A tryptophan on a strand is the most distinctive residue of this site on a DUF2948 domain-containing protein from Pseudomonadota. The binder is a helical minibinder of 87 residues. All structures here, and all verdicts on whether binding rises, falls or holds, come from computation rather than measurement.

Target: MTFKNSVSPDPSDTSPNKEPLKLRAENPEDLTIISTFLQDALVPFIGMTHDPKTQTFSLLTHRFRWEKNPVLQAGSTLYERINALLNIHHVKNVQKKGLKDPHDPNQTLNLLCVTSEDNTIILTFSNNIQVQLSVEKMLVLLGDQNISWPTHHKPSHS

Starting binder: MSDYEIIADGFRKLAEYVENNPDEVDEDEILSIASETSEEVEDPETEALLDAQVFLLLLAAKAGKRDEFIEKAGEYRRYAEEKIKNN

Structure prediction before any mutation:
Amino acid sequence: MTFKNSVSPDPSDTSPNKEPLKLRAENPEDLTIISTFLQDALVPFIGMTHDPKTQTFSLLTHRFRWEKNPVLQAGSTLYERINALLNIHHVKNVQKKGLKDPHDPNQTLNLLCVTSEDNTIILTFSNNIQVQLSVEKMLVLLGDQNISWPTHHKPSHS
Amino acid sequence: MSDYEIIADGFRKLAEYVENNPDEVDEDEILSIASETSEEVEDPETEALLDAQVFLLLLAAKAGKRDEFIEKAGEYRRYAEEKIKNN
């Protein structure tokens, strides 16, 4: 029973009232918006995929839902994380920098921001890790996958 | 129980569910087992890995790839068991 159907418009209803994100960035200003929603997202290494045939780089992110108000439950503040797929298109080349163990598929990275410089999209993770993506043009899609769960941990970078 | 003991048990249950239901796989049951497991995991990075692994299992289930599901669930279970031994 992982989903609650919130169809009653009650003014006192404190259930999550934010719709799943579907965001598109074709320029650096839009990318900054996407980057804000991805702050401190957890990215398991197995969730990163580059398909050269479709020129797509995909990240399965475990993003913190910064846009959602926390809920008080049993005396504890409850936040939410949600699976969100980040798709980056028109990718010509992927360069990964700073990985301590590039052969461990079970490592999890902490995404800090997504930026761009010229024709390069830069994913900056904690611990001096970067993934640099050479692109023909910017097309970045962020979409929530409708799977969320509560957490008592708020990321401390804010 | 450590996070990795919880995770190993969760993947055991997921594999058993699919093994015991050869004609149909209910994605809501997969999500139910995964949610119960994830709620007990304390470390956020470990929970994120678990949820990525579950996502890959759901893709296999959606594609009707029953043997791939069982194989991957076994792989994820063995990884968790290795982490228990190394603690």

That tryptophan is the target's Trp149. The binder's third helix supplies most of the starting interface: Asp51 packs against Trp149 and hydrogen-bonds to the target's His62, while Leu49, Ala52 and Leu56 gather around the target's Ile46. Each design is made from, and compared with, the best design so far.

## Design 1

Are E42K and Y79L together a gain, a loss or a wash? A predicted loss. The binder's Glu42, in a loop, has no steady target contact, whereas its Tyr79, on the fourth helix, rests against the target's Asn106. The variant has no reliable pose. Leucine may lack the ring's reach, but the charge reversal could also matter.

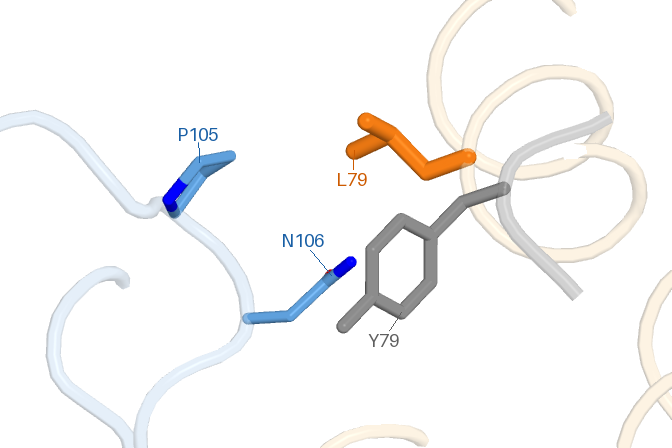
Y79L near the target's Pro105 and Asn106, with the old side chain gray, the new one orange and target residues blue. The close-ups each come from a single predicted structure, whose polar contacts are dashed; a bond that most other predictions lack is treated as absent in the text.

## Design 2

Is the effect of E42D and L56V on affinity positive, negative or null? Negative, by prediction. Both shorten a binder side chain, and only Leu56 has a steady partner, the target's Ile46. Valine is still hydrophobic but may not reach as well, though the variant's placement is too uncertain to tell.

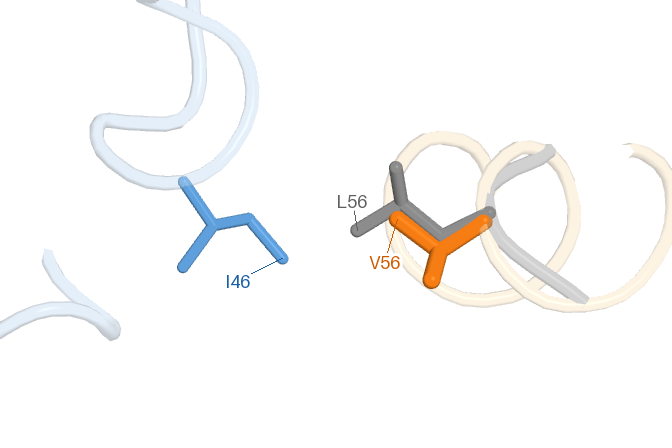
L56V beside the target's Ile46, with the variant laid onto the earlier pose.

## Design 3

What do P44D, E47R and L58Y do to binding? They are predicted to enhance it greatly. All lie on the binder's third helix. Its Pro44 only grazes the target's Leu42 and His153, but Asp44 forms a salt bridge with the target's Arg81 and a hydrogen bond to Thr151. Where Glu47 skims the target's His62 and Trp149, Arg47 packs against both, as suits a long side chain whose flat, cationic tip favors aromatic rings.

Leu58 brushes the target's Ile147, while Tyr58 has no steady contact. The binder also shifts, and its Ala48 leaves the target's Leu42. The new contacts at 44 and 47 plausibly explain the gain, though no replacement is tested alone. All three carry forward in what is now the best design so far.

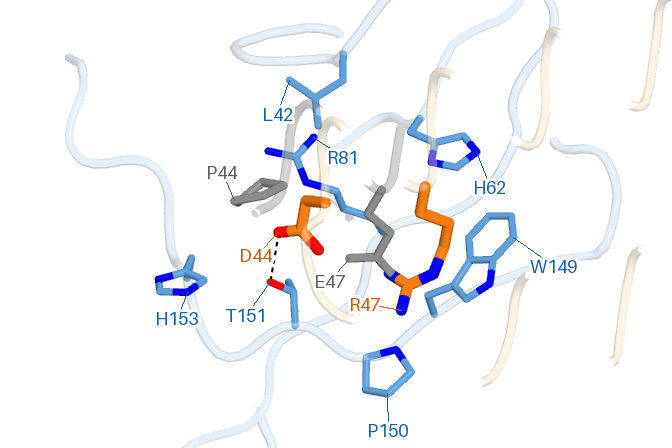
P44D and E47R among target residues including His62, Arg81, Trp149 and Thr151.

## Design 4

If we make E39S, L49Y and Q53L, do we lose affinity? Yes, predicted affinity falls sharply. The binder's Glu39, on the second helix, has no steady partner, but Leu49 packs against the target's Ile46 and Asn106, and Gln53 against Ile46. No dependable pose remains. Tyrosine may crowd the leucine's space, or the loss of glutamine's polar tip may matter.

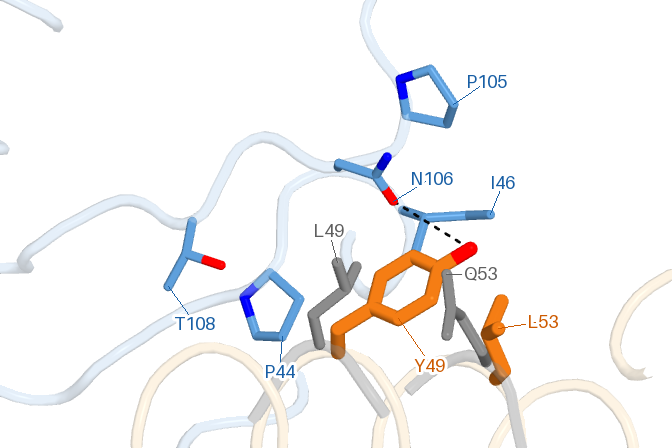
L49Y and Q53L near the target's Ile46, Asn106 and Thr108.

## Design 5

Would the binder bind better or worse after E39S and L56Q? Worse, the prediction suggests. Ser39 now just brushes the target's Trp149. Gln56 keeps the leucine's packing on the target's Ile46 and adds hydrogen bonds to that residue's backbone and to the target's Thr49.

Elsewhere, the binder's Leu31 meets the target's Phe3, and its Asp51 hydrogen-bonds to Asn83. However, its Asp44 loses the salt bridge to Arg81, and its Glu45 comes off the target's Thr108. The added contacts apparently fail to repay those losses.

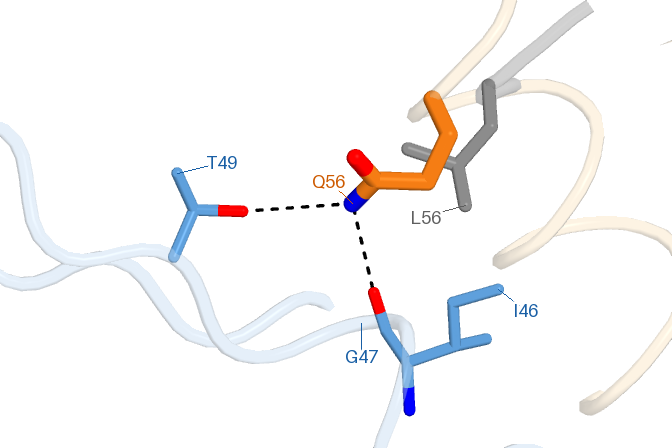
L56Q with the target's Ile46, Gly47 and Thr49.

## Design 6

Gain, loss or wash for S38T with Y79R? A large predicted loss. The binder's Ser38, on the second helix, makes no steady contact, while Tyr79 leans on the target's Asn106. The variant cannot be placed with confidence. Since leucine at 79 also accompanies a loss, the ring may be useful, although threonine could instead be straining its helix.

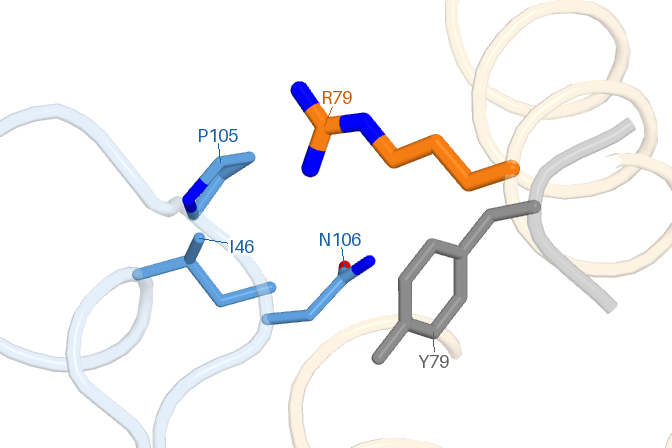
Y79R near the target's Ile46, Pro105 and Asn106.

## Design 7

Do R47N and L56V have a positive, negative or null effect on affinity? The computed effect is strongly negative. Asn47 keeps the target's Trp149 but loses His62, and Val56 only grazes the target's Ile46, which leucine packs against. The binder's Ala48 takes over from Glu45 on the target's Leu42, and its Asp51 gains a hydrogen bond to Asn83. Both shorter side chains give up packing, the likely cause of the decline.

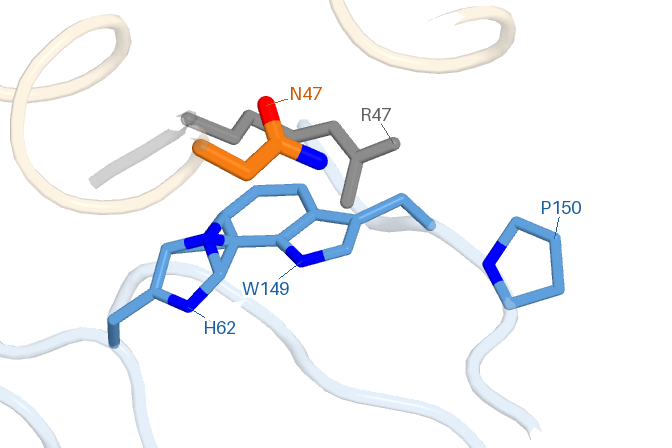
R47N beside the target's His62, Trp149 and Pro150.

## Design 8

How do E45D, R47K and A48D change binding? They are expected to impair it severely. Beforehand, the binder's Glu45 lies against the target's Leu42 and Thr108, Arg47 against His62 and Trp149, and Ala48 against the target's Pro44 and His62. Afterward there is no trustworthy pose. Aspartate shortens the reach at 45 and puts charge into a close contact at 48, while lysine lacks arginine's flat tip. Any of these could hurt.

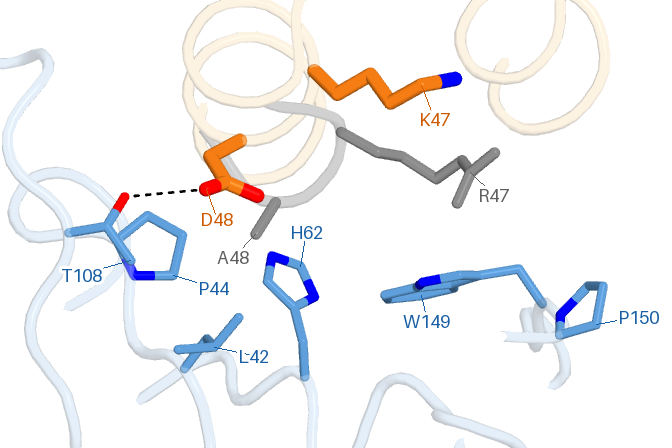
A48D and R47K near the target's Pro44, His62 and Trp149.

## Design 9

Do we lose affinity by making E45T and L49T? Yes, a great deal in the prediction. The binder's Glu45 covers the target's Leu42 and Thr108, and its Leu49 covers Ile46 and Asn106. With threonines, the docking becomes uncertain. This short, beta-branched residue offers less packing surface and favors helices less, so both fit and helix stability may suffer.

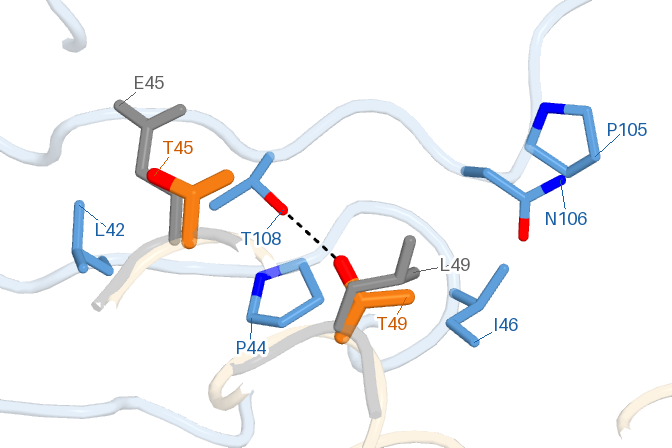
L49T and E45T near the target's Leu42, Ile46, Asn106 and Thr108.

## Design 10

Would binding be better or worse after R47D and L49F? Much worse, as modelled, and without a reliable pose. Aspartate puts a short acid where the binder's Arg47 spans the target's His62 and Trp149. Phenylalanine keeps position 49 hydrophobic, but its rigid ring may fit poorly against the target's Ile46 and Asn106. The two effects cannot be separated.

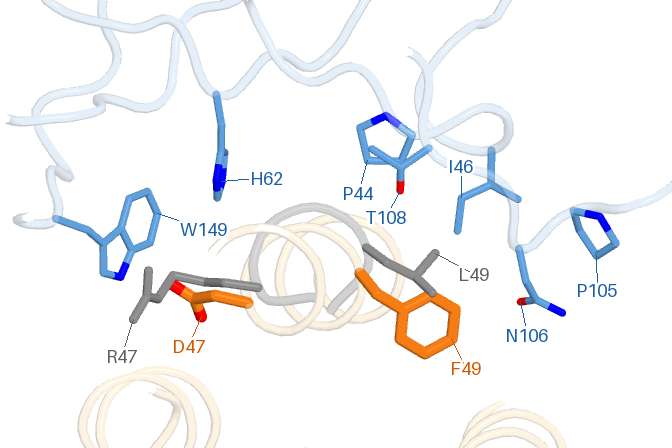
L49F and R47D near the target's Ile46, His62, Asn106 and Trp149, with the variant laid onto the earlier pose.

## Design 11

Do F55Y, L56Q and Y79R add up to a gain, a loss or a wash? A heavy predicted loss. The binder's Phe55 packs against the target's Leu60, Leu56 against Ile46, and Tyr79 against Asn106. Each replacement makes its contact more polar, and no convincing pose emerges. Burying a hydroxyl beside Leu60 could be costly, but the other two replacements already appear in weaker designs.

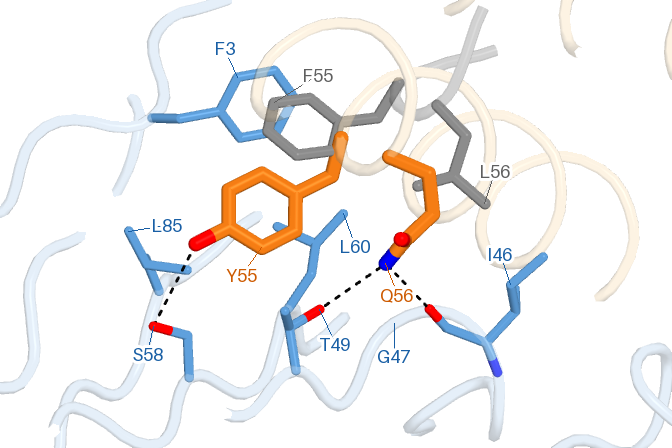
F55Y and L56Q among target residues including Ile46, Thr49, Leu60 and Leu85.

## Design 12

Positive, negative or null: how do R47M, L49P and A52R affect affinity? The predicted effect is very negative, and the pose is unresolved. Methionine removes the charge that the binder's Arg47 holds against the target's His62 and Trp149. Proline probably disrupts the helix where Leu49 meets the target's Ile46 and Asn106. Arginine likely overfills the space Ala52 occupies against the target's Pro44 and Ile46.

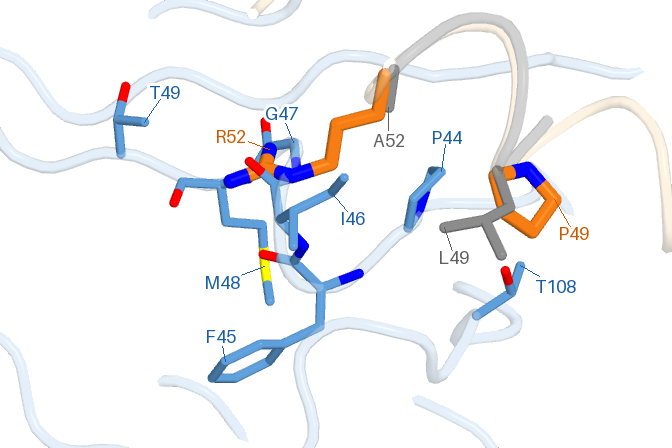
A52R and L49P near the target's Pro44, Ile46 and Gly47, with the variant laid onto the earlier pose.

## Design 13

What happens to binding with R47N, D51L and Q53S? It is predicted to weaken greatly. Asn47 again keeps the target's Trp149 without His62. Leu51 also packs on Trp149, giving up the aspartate's packing and hydrogen bond with His62. Ser53 hardly reaches the target's Ile46, where glutamine packs.

The binder shifts, and its Ala48 gains packing on the target's Leu42 and a backbone hydrogen bond to His62. These seem a poor substitute for the lost side-chain contacts.

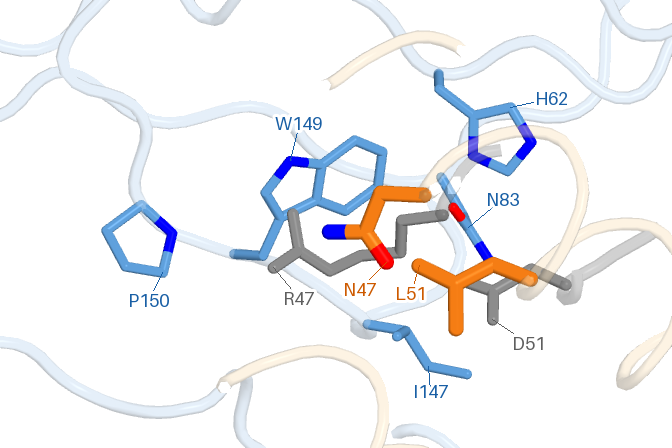
D51L and R47N near the target's His62, Asn83 and Trp149.

## Design 14

If we make R47K and A52R, does affinity drop? Yes, steeply, by computation, leaving no credible pose. Lysine keeps the positive charge of the binder's Arg47 but offers less flat surface to the target's His62 and Trp149. Arginine at 52 again puts bulk where alanine sits close to the target's Pro44 and Ile46. Crowding could explain the result alone, so lysine's share is unknown.

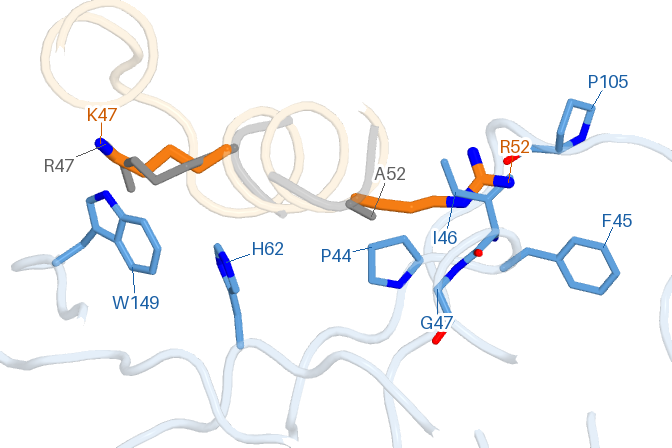
A52R and R47K near the target's Pro44, Ile46, His62 and Trp149, with the variant laid onto the earlier pose.

## Design 15

Would the binder do better or worse with D44S and R47M? Far worse in predicted binding. The binder's Asp44 engages the target's Arg81 and Thr151, and serine cannot form the salt bridge. Methionine has length but lacks the cationic tip that Arg47 brings to the target's His62 and Trp149. No secure pose is found, consistent with these two positions anchoring this end of the helix.

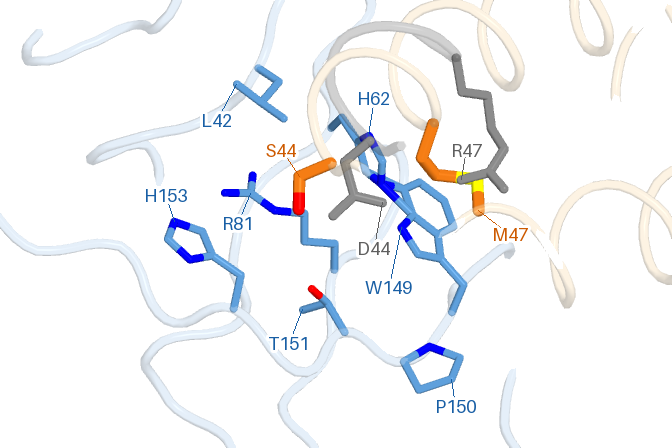
D44S and R47M near the target's His62, Arg81, Trp149 and Thr151.

## Design 16

Are N20E and E39S a gain, a loss or a wash? A predicted gain, and both are kept. Position 20 is on the binder's first helix and 39 on its second. Neither has a steady target contact before or after, so contacts do not explain the improvement. E39S also appears in two weaker designs, which shows how hard it is to judge a replacement apart from its companions.

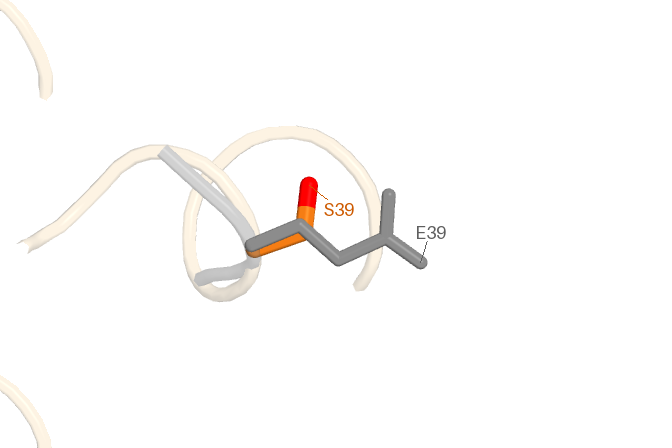
E39S, with no target residue close enough to be drawn.

## What the target wants

The best design overall is design 16, which carries N20E, E39S, P44D, E47R and L58Y. Its interface is modelled with confidence, and its predicted binding is far better than at the start.

Final binder: MSDYEIIADGFRKLAEYVEENPDEVDEDEILSIASETSSEVEDDETRALLDAQVFLLYLAAKAGKRDEFIEKAGEYRRYAEEKIKNN

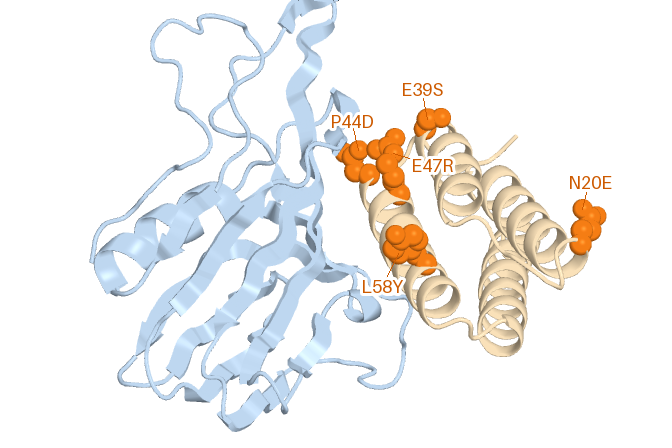
The final complex, with the target pale blue, the binder pale orange and side chains that differ from the start as orange spheres.

The predictions favor an interface carried by the binder's third helix. At its start, they favor aspartate at 44 for the target's Arg81 and Thr151, and a long side chain such as glutamate at 45 for Leu42 and Thr108. The target's His62 and Trp149 are best served by arginine at 47 and a hydrogen-bonding aspartate at 51.

Farther along, the favored binder has small alanines at 48 and 52 against the target's Pro44, with Leu49, Gln53 and Leu56 around the target's Ile46. Its Phe55 covers the target's Leu60, and Tyr79 reaches Asn106 from the fourth helix.

Because replacements always come in groups, the cautions are inferences. The predictions argue against bulk or charge at 48 and 52, rings, threonine or proline at 49, shorter side chains at 47 and 56, and giving up the salt bridge at 44 for hydrogen bonds elsewhere.